# A nanobody against a Saccharothrix carrier domain

A lone arginine stands in a helix at this binding site, next to a glutamate and among otherwise acidic or uncharged residues. The target is a carrier domain-containing protein from Saccharothrix, possibly just one domain of it, and the binder is a 116-residue nanobody.

Target sequence: MGTTPSPAELAGLISRCTGVAVTDRQLADPTTTFSDLGIDSLGLMGVLAELKRSHGVHRDVEMNTEHTPRELLAVLGQEVAR

Starting nanobody: QVQLQESGGGLVQAGGSLRLSCVASGRISSSDRMVWFRQAPGKERKFVAAISSLGIDYAESVKGRFTISRDNAKNTVHLQMNSLKPEDTAVYYCHSVAIRTGQKYWGKGTQVTVSS

The two are predicted to dock like this:
């Protein structure tokens, strides 16, 4: 099964894990951080844990709330494409 | 405080190349996110390319033509711009995000003008 979520799947996963609705525009915006969306460290850890559990994402991704959802998508796409 | 200084802009004919540089004064980590943005007159600032320890990302409109690279020893990020088109005309800004603190810095920009 493919391990890279679509942008829509990631938005849904973020919403389920954090309660914060994220739009496609926000996912594409390279300046909107998790912190800007109101997602704290606990919420981000939940998103990363769920990605590991449901999509087999490698745990070497080091992120904090000053990263962006776009960065997360890019990292996930690089894992699959490489 | 980090200060960012862009250079390398100028006037070039379509199909030509330019290489932009962004030199940081002050300490930046090789893990920090470095981003190039551009802004045409009267338009919103748009993402061009980014580099961090997590990888490299490009806007679709520049993929295959632009290359971002980083020289950590010189605290410098470059943007190699090939096959330039008139729609690439803009002020190009260097932007950094300190991953540990969330501090954000902007350069003053460098003008790139591509004539037809």
């Amino acid at each position: 099964m493919g391990t890279t979520p679509s942008p829509a799947e990631l938005a849904g996963l973020i919403s389920r894990c954090t309660g914060v609705a994220v739009t496609d525009r926000q996912l594409a915006d390279p300046t909107t951080t998790f912190s800007d969306l109101g997602i704290d460290s606990l919420g981000l850890m939940g998103v990363l844990a769920e990605l590991k559990r449901s999509h087999g994402v490698h745990r070497d991704v080091e992120m904090n709330t000053e990263h962006t959802p776009r960065e997360l998508l890019a990292v996930l796409g690089q894992e699959v494409a490489r | 405080q980090v200060q960012l200084q862009e250079s390398g802009g100028g006037l070039v004919q379509a199909g030509g190349s330019l290489r932009l540089s962004c030199v940081a004064s002050g300490r930046i980590s090789s893990s920090d996110r470095m981003v190039w943005f551009r802004q045409a007159p009267g338009k919103e600032r748009k993402f061009v390319a980014a580099i961090s320890s997590l990888g490299i990302d490009y806007a679709e409109s520049v993929k295959g033509r632009f290359t971002i690279s980083r020289d950590n020893a010189k605290n410098t990020v470059h943007l190699q711009m090939n096959s330039l088109k008139p729609e690439d005309t803009a002020v190009y800004y260097c932007h950094s995000v300190a991953i540990r603190t969330g501090q954000k810095y902007w350069g003053k920009g460098t003008q790139v003008t591509v004539s037809s």

All structures and changes in binding described here come from computation, not measurement. Residues are numbered sequentially along each chain, without an antibody numbering scheme.

The arginine is R70, and it shares the target's helical surface with E71, A74, V75 and Q78. Loops supply P30, T31 and the stretch around N64 and H67, while D36 lies in another helix. At the outset, the nanobody forms salt bridges from R33 to E71, D57 to R70 and K104 to D36. Each round substitutes nanobody residues in the parent sequence, the best design up to that point.

## Round 1: D57E

D57E is predicted to underperform the parent sequence. In CDR2, D57 pairs with the target's R70 and rests against A74, whereas the glutamate variant finds no reliable pose. The charge is conserved, so the extra methylene may spoil the geometry of the pair. D57 stays.

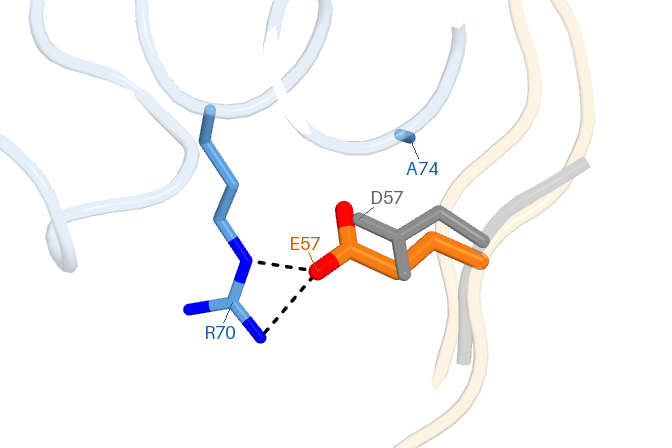
D57E beside the target's R70 and A74, with the old side chain gray, the new one orange and target residues blue. Each close-up shows one of several predicted models, with close polar atoms joined by dashes; some don't hold up in repeat predictions, and the text doesn't count them.

## Round 2: G102A

With G102A, modelled engagement of the target intensifies. This CDR3 glycine only grazes the target's E66, while alanine lays its methyl group against N64. Elsewhere, the nanobody's V97 reaches E66 and Y58 hydrogen-bonds to the backbone of R70, although some framework contacts lapse. The benefit may lie partly in this resettling. The variant becomes the parent sequence.

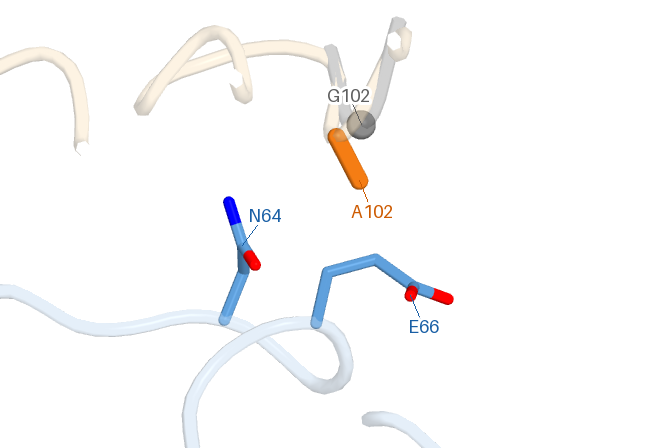
G102A near the target's N64 and E66, with the old binder laid onto the new pose.

## Round 3: K104R

For K104R, predicted binding is down. In this parent sequence, K104 of CDR3 lies against the target's E66 and forms a salt bridge with it. Arginine keeps the charge but yields no dependable pose, perhaps because its broader tip suits this particular arrangement poorly. The substitution is dropped.

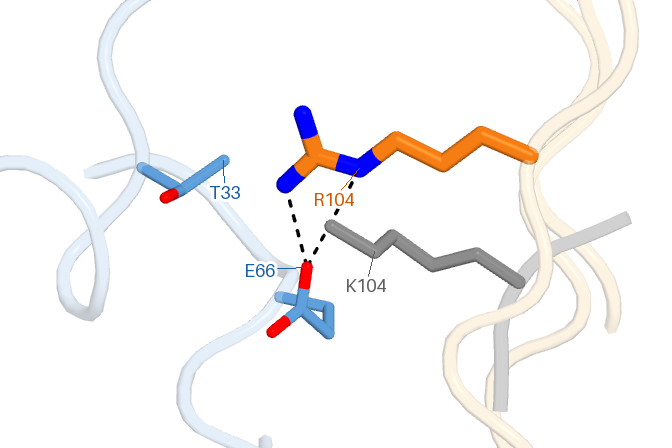
K104R with the target's T33 and E66.

## Round 4: L54G

With L54G, computed binding deteriorates relative to the parent sequence. The CDR2 leucine covers the target's hydrophobic M63 and V75. Glycine gives up that cover and makes a backbone hydrogen bond to Q78, while the nanobody's Y58 loses its bond to R70. The new polar contact apparently cannot repay these losses, and leucine is kept.

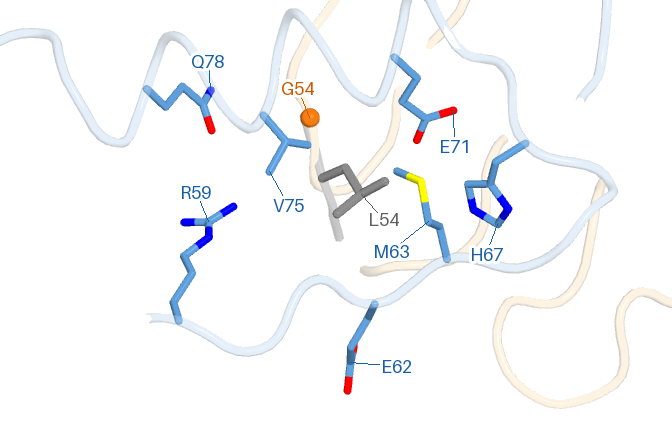
L54G amid target residues including M63, V75 and Q78.

## Round 5: V97M, A102G and K104R

The model estimates that V97M, A102G and K104R, all in CDR3, together boost binding. The pose shifts. Valine 97 had touched the target's E66, but the longer methionine meets T31. Position 102 returns to glycine and gives up N64. Where lysine paired with E66, R104 bridges to D36 and hydrogen-bonds to the backbone of T31.

No single substitution can take the credit, but the contrast with round 3 suggests that the value of R104 depends on its neighbors. All three carry forward.

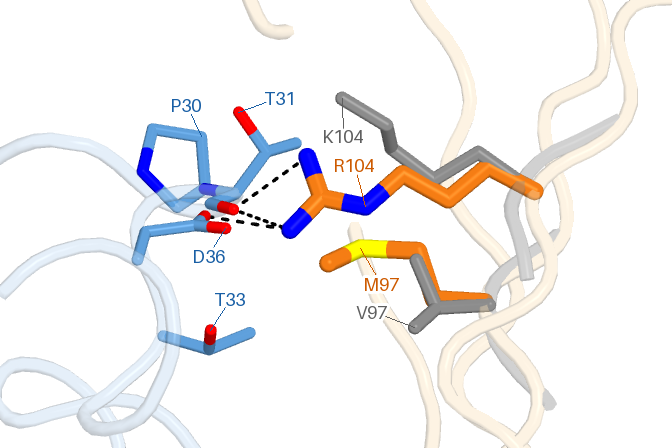
K104R and V97M near the target's T31 and D36, with the old binder laid onto the new pose.

## Round 6: R33L, L54F and R104F

The combination of R33L, L54F and R104F is predicted to fall far short of the parent sequence. No credible pose remains. Hydrophobic side chains cannot reproduce the salt bridges from R33 to the target's E71 and from R104 to D36, and a rigid ring replaces the leucine that fitted among M63, H67, E71 and V75. The blame cannot be apportioned, and all three are dropped.

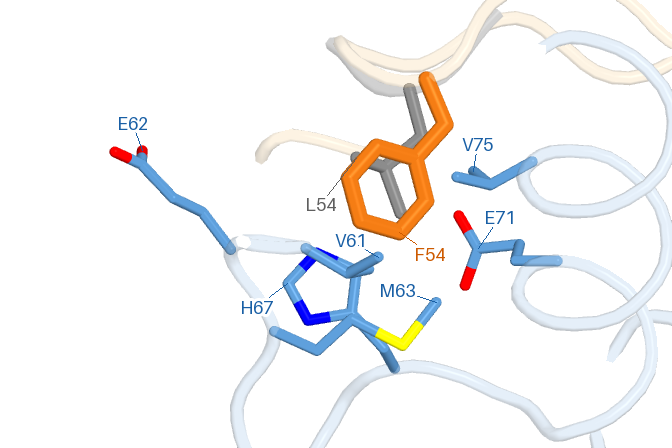
L54F near the target's M63, H67, E71 and V75, with the variant laid onto the earlier pose.

## Round 7: R33I

With R33I, modelled engagement wanes sharply. In CDR1, R33 lies along the target's E71, pairs with its charge and donates a hydrogen bond to the backbone of P30. Isoleucine can make neither polar interaction, which probably explains why the variant has no settled pose. Arginine stays.

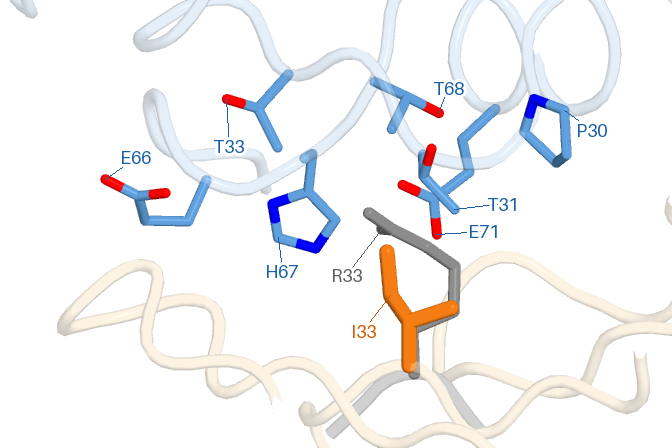
R33I near the target's P30 and E71, with the variant laid onto the earlier pose.

## Round 8: R33N

For R33N, predicted binding is far down. Asparagine can donate hydrogen bonds, but it is short and neutral, and no convincing pose emerges. Linking the target's E71 and P30 seems to take the reach or charge of arginine, beyond mere polarity. The parent sequence stands.

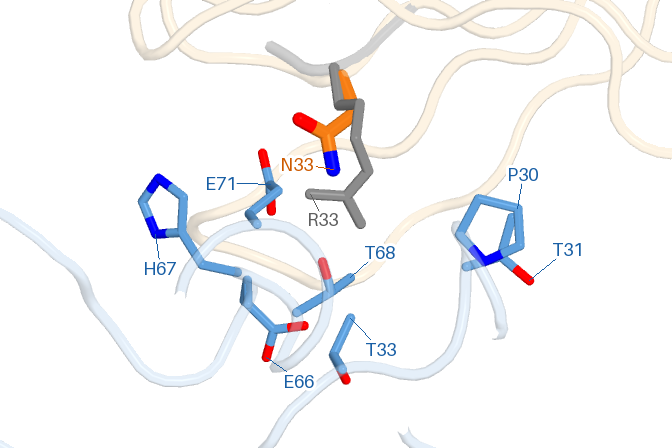
R33N near the target's P30 and E71, with the variant laid onto the earlier pose.

## Round 9: G55Q

With G55Q, computed binding improves on the parent sequence. This CDR2 glycine has no lasting contact, whereas glutamine lies against the target's R70 and A74, plausibly covering unused helix surface without adding charge. The nanobody's V35 and F47 replace F37 against T31, and R33 moves its hydrogen bond from the backbone of P30 to that of E66. Q55 carries forward.

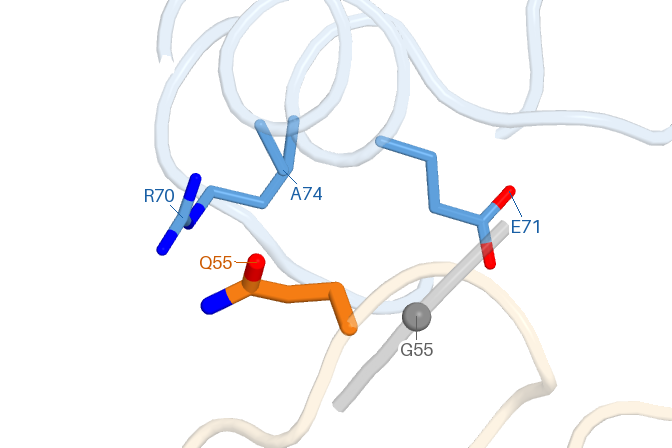
G55Q beside the target's R70, E71 and A74.

## Round 10: R33I

On the new parent sequence, the model estimates that R33I again greatly diminishes binding. The salt bridge to the target's E71 and the hydrogen bond to the E66 backbone both depend on arginine, and without it the pose is unresolved. Q55 does not appear to compensate, so R33 remains.

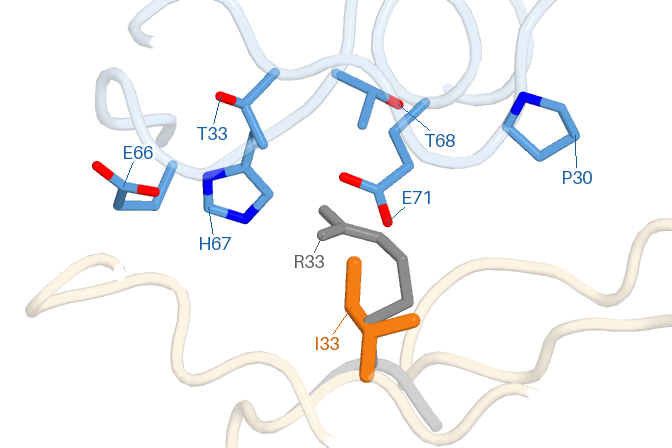
R33I near the target's E66 and E71, with the variant laid onto the earlier pose.

## Round 11: D57S

D57S is predicted to underperform the parent sequence by a wide margin. The aspartate now touches the target's P30 as well as pairing with R70. Small, neutral serine keeps no consistent contact, and the pose shifts, suggesting that the charge pair helps position the nanobody. Serine is rejected.

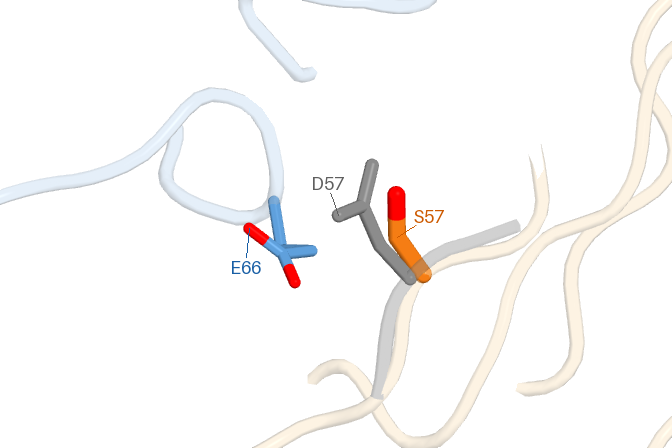
D57S and the target's E66, with the old binder laid onto the new pose.

## Round 12: R33E, A98L and G102A

With R33E, A98L and G102A, modelled engagement falls steeply. No trustworthy pose is found. R33E puts a negative charge where the target's E71 had a positive partner, while the other two enlarge CDR3 residues that only brushed E66. Repulsion is a likely cause, but the effects are not separated. None is retained.

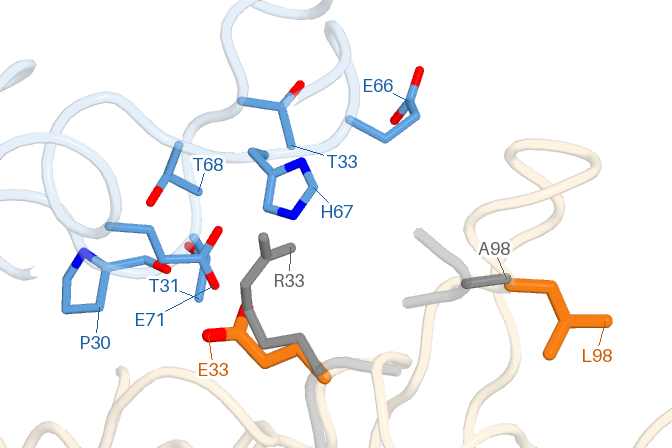
R33E and A98L near the target's E66 and E71, with the variant laid onto the earlier pose.

## Round 13: R100N

For R100N, predicted binding is essentially flat. Arginine and asparagine alike only skim the target's N64 from this CDR3 position. Unlike R33, this arginine has no salt bridge to the target, which may be why its charge is dispensable. The parent sequence is kept.

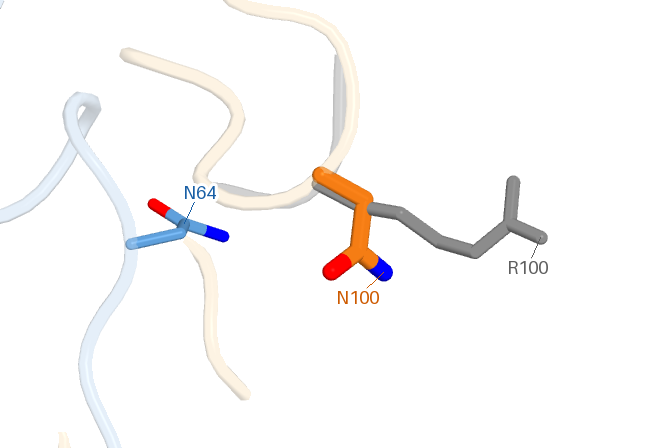
R100N beside the target's N64.

## Round 14: V35T, G102A and R104G

With V35T, G102A and R104G, computed binding deteriorates severely. The variant has no well-defined pose. Threonine makes the CDR1 contact with the target's T31 more polar, alanine adds a methyl near E66, and glycine removes the salt bridge to D36. That bridge is the most obvious loss, though it is not tested alone. All three are discarded.

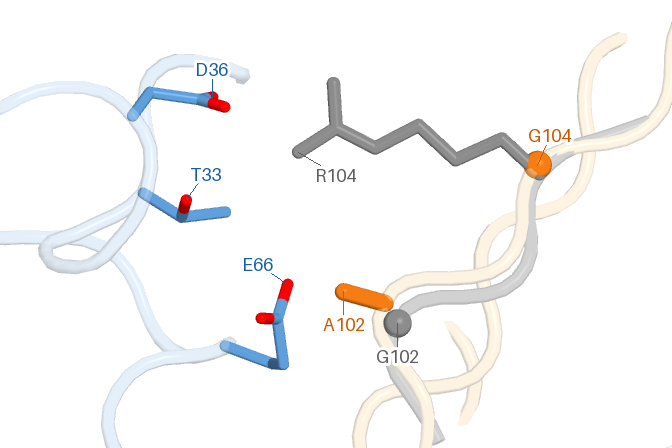
R104G and G102A near the target's D36 and E66, with the variant laid onto the earlier pose.

## Round 15: G102F

The model estimates that G102F greatly diminishes binding. Where glycine scarcely met the target's E66, the ring lies across N64, T65 and E66, and the nanobody's M97 loses T31. A large hydrophobic group may suit this polar loop poorly, even though a methyl helped in an earlier setting. Glycine stays.

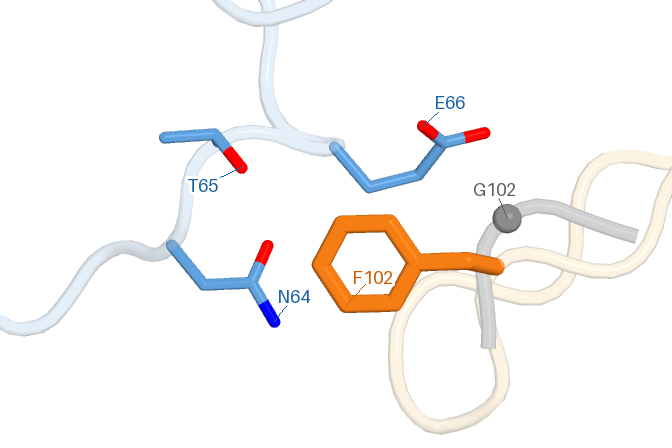
G102F against the target's N64, T65 and E66.

## Round 16: D57N

D57N is predicted to trail the parent sequence badly. Asparagine is nearly the same shape as aspartate but cannot form a salt bridge with the target's R70, and the pose becomes uncertain. Together with the glutamate and serine results, this implies that both charge and length matter. D57 is retained.

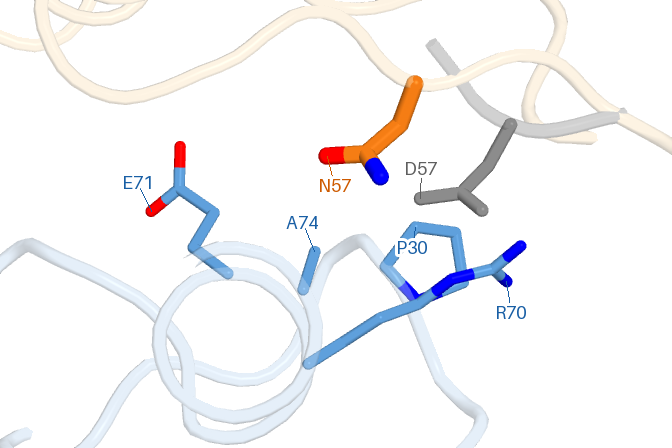
D57N near the target's P30, R70, E71 and A74.

## Round 17: Q55I

With Q55I, modelled engagement weakens greatly. Isoleucine keeps the target's A74 but contacts E71 in place of R70. The nanobody's V35 and F47 lose T31, and D57 loses P30, despite some gains elsewhere. A branched, nonpolar side chain seems a poor neighbor for this charged helix, and Q55 stays.

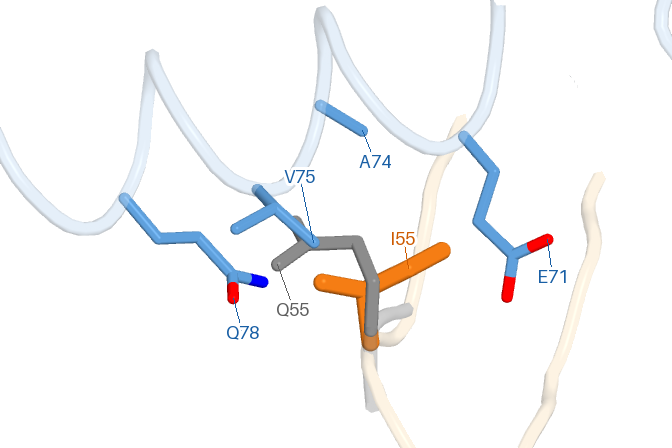
Q55I near the target's E71 and A74, with the old binder laid onto the new pose.

## Round 18: Q55E

For Q55E, predicted binding is down. Glutamate might seem a natural partner for the target's R70, yet it also leaves R70 for E71, bringing two acids together, while keeping A74. The nanobody's R33 moves close to the like-charged R70. These pairings may account for the decline, and glutamine is kept.

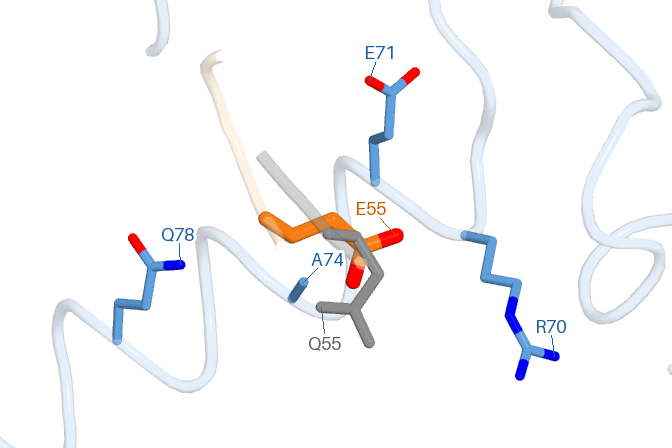
Q55E near the target's R70, E71 and A74.

## Round 19: S52P

With S52P, computed binding deteriorates markedly. The CDR2 serine hydrogen-bonds to the target's E71. Proline still touches E71 but has no donor and constrains the backbone. The pose shifts, and the nanobody's L54 loses E71 too. Either the missing bond or an altered loop could be responsible, and serine remains.

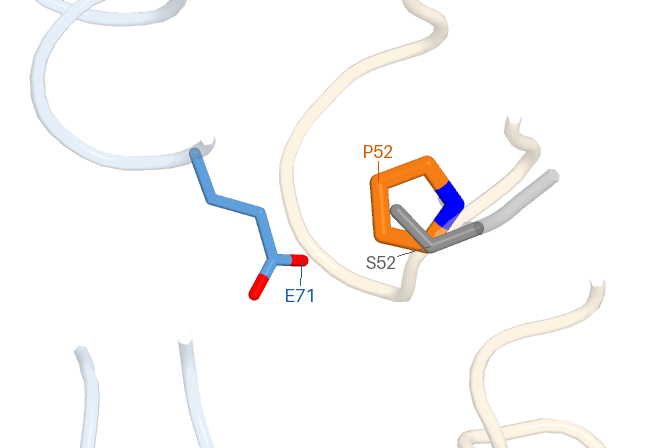
S52P beside the target's E71.

## What the target asks of a binder

The best design is the one from round 9, which differs from the start by G55Q, V97M and K104R. It is predicted to bind far better than the starting nanobody, with moderate confidence in the modelled interface.

Final nanobody: QVQLQESGGGLVQAGGSLRLSCVASGRISSSDRMVWFRQAPGKERKFVAAISSLQIDYAESVKGRFTISRDNAKNTVHLQMNSLKPEDTAVYYCHSMAIRTGQRYWGKGTQVTVSS

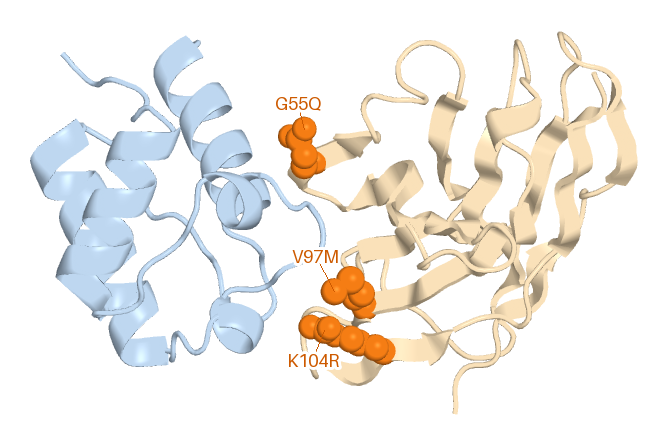
The whole final complex, with the target pale blue, the binder pale orange and side chains that differ from the start as orange spheres.

The predictions favor precise partners for the target's adjacent charges. E71 takes a long, positive arginine at nanobody position 33 and a small hydrogen-bond donor, serine, at 52. R70 takes a short, negative aspartate at 57, with neutral glutamine at 55 lying across R70 and A74.

Around this core, the modelled design sets leucine 54 against the target's V75, and V35, F47 and M97 against T31, while I99 meets N64 and H67. R104 bridges to D36, but is favored only as part of the set with M97 and G102. Position 100 tolerates the loss of its charge.

The predictions argue against removing the charge at nanobody positions 33 or 57, lengthening 57, stripping the side chain from 54, or placing proline at 52. They also disfavor an acid or a branched hydrophobe at 55, and an aromatic ring at 102, however much of the target it touches.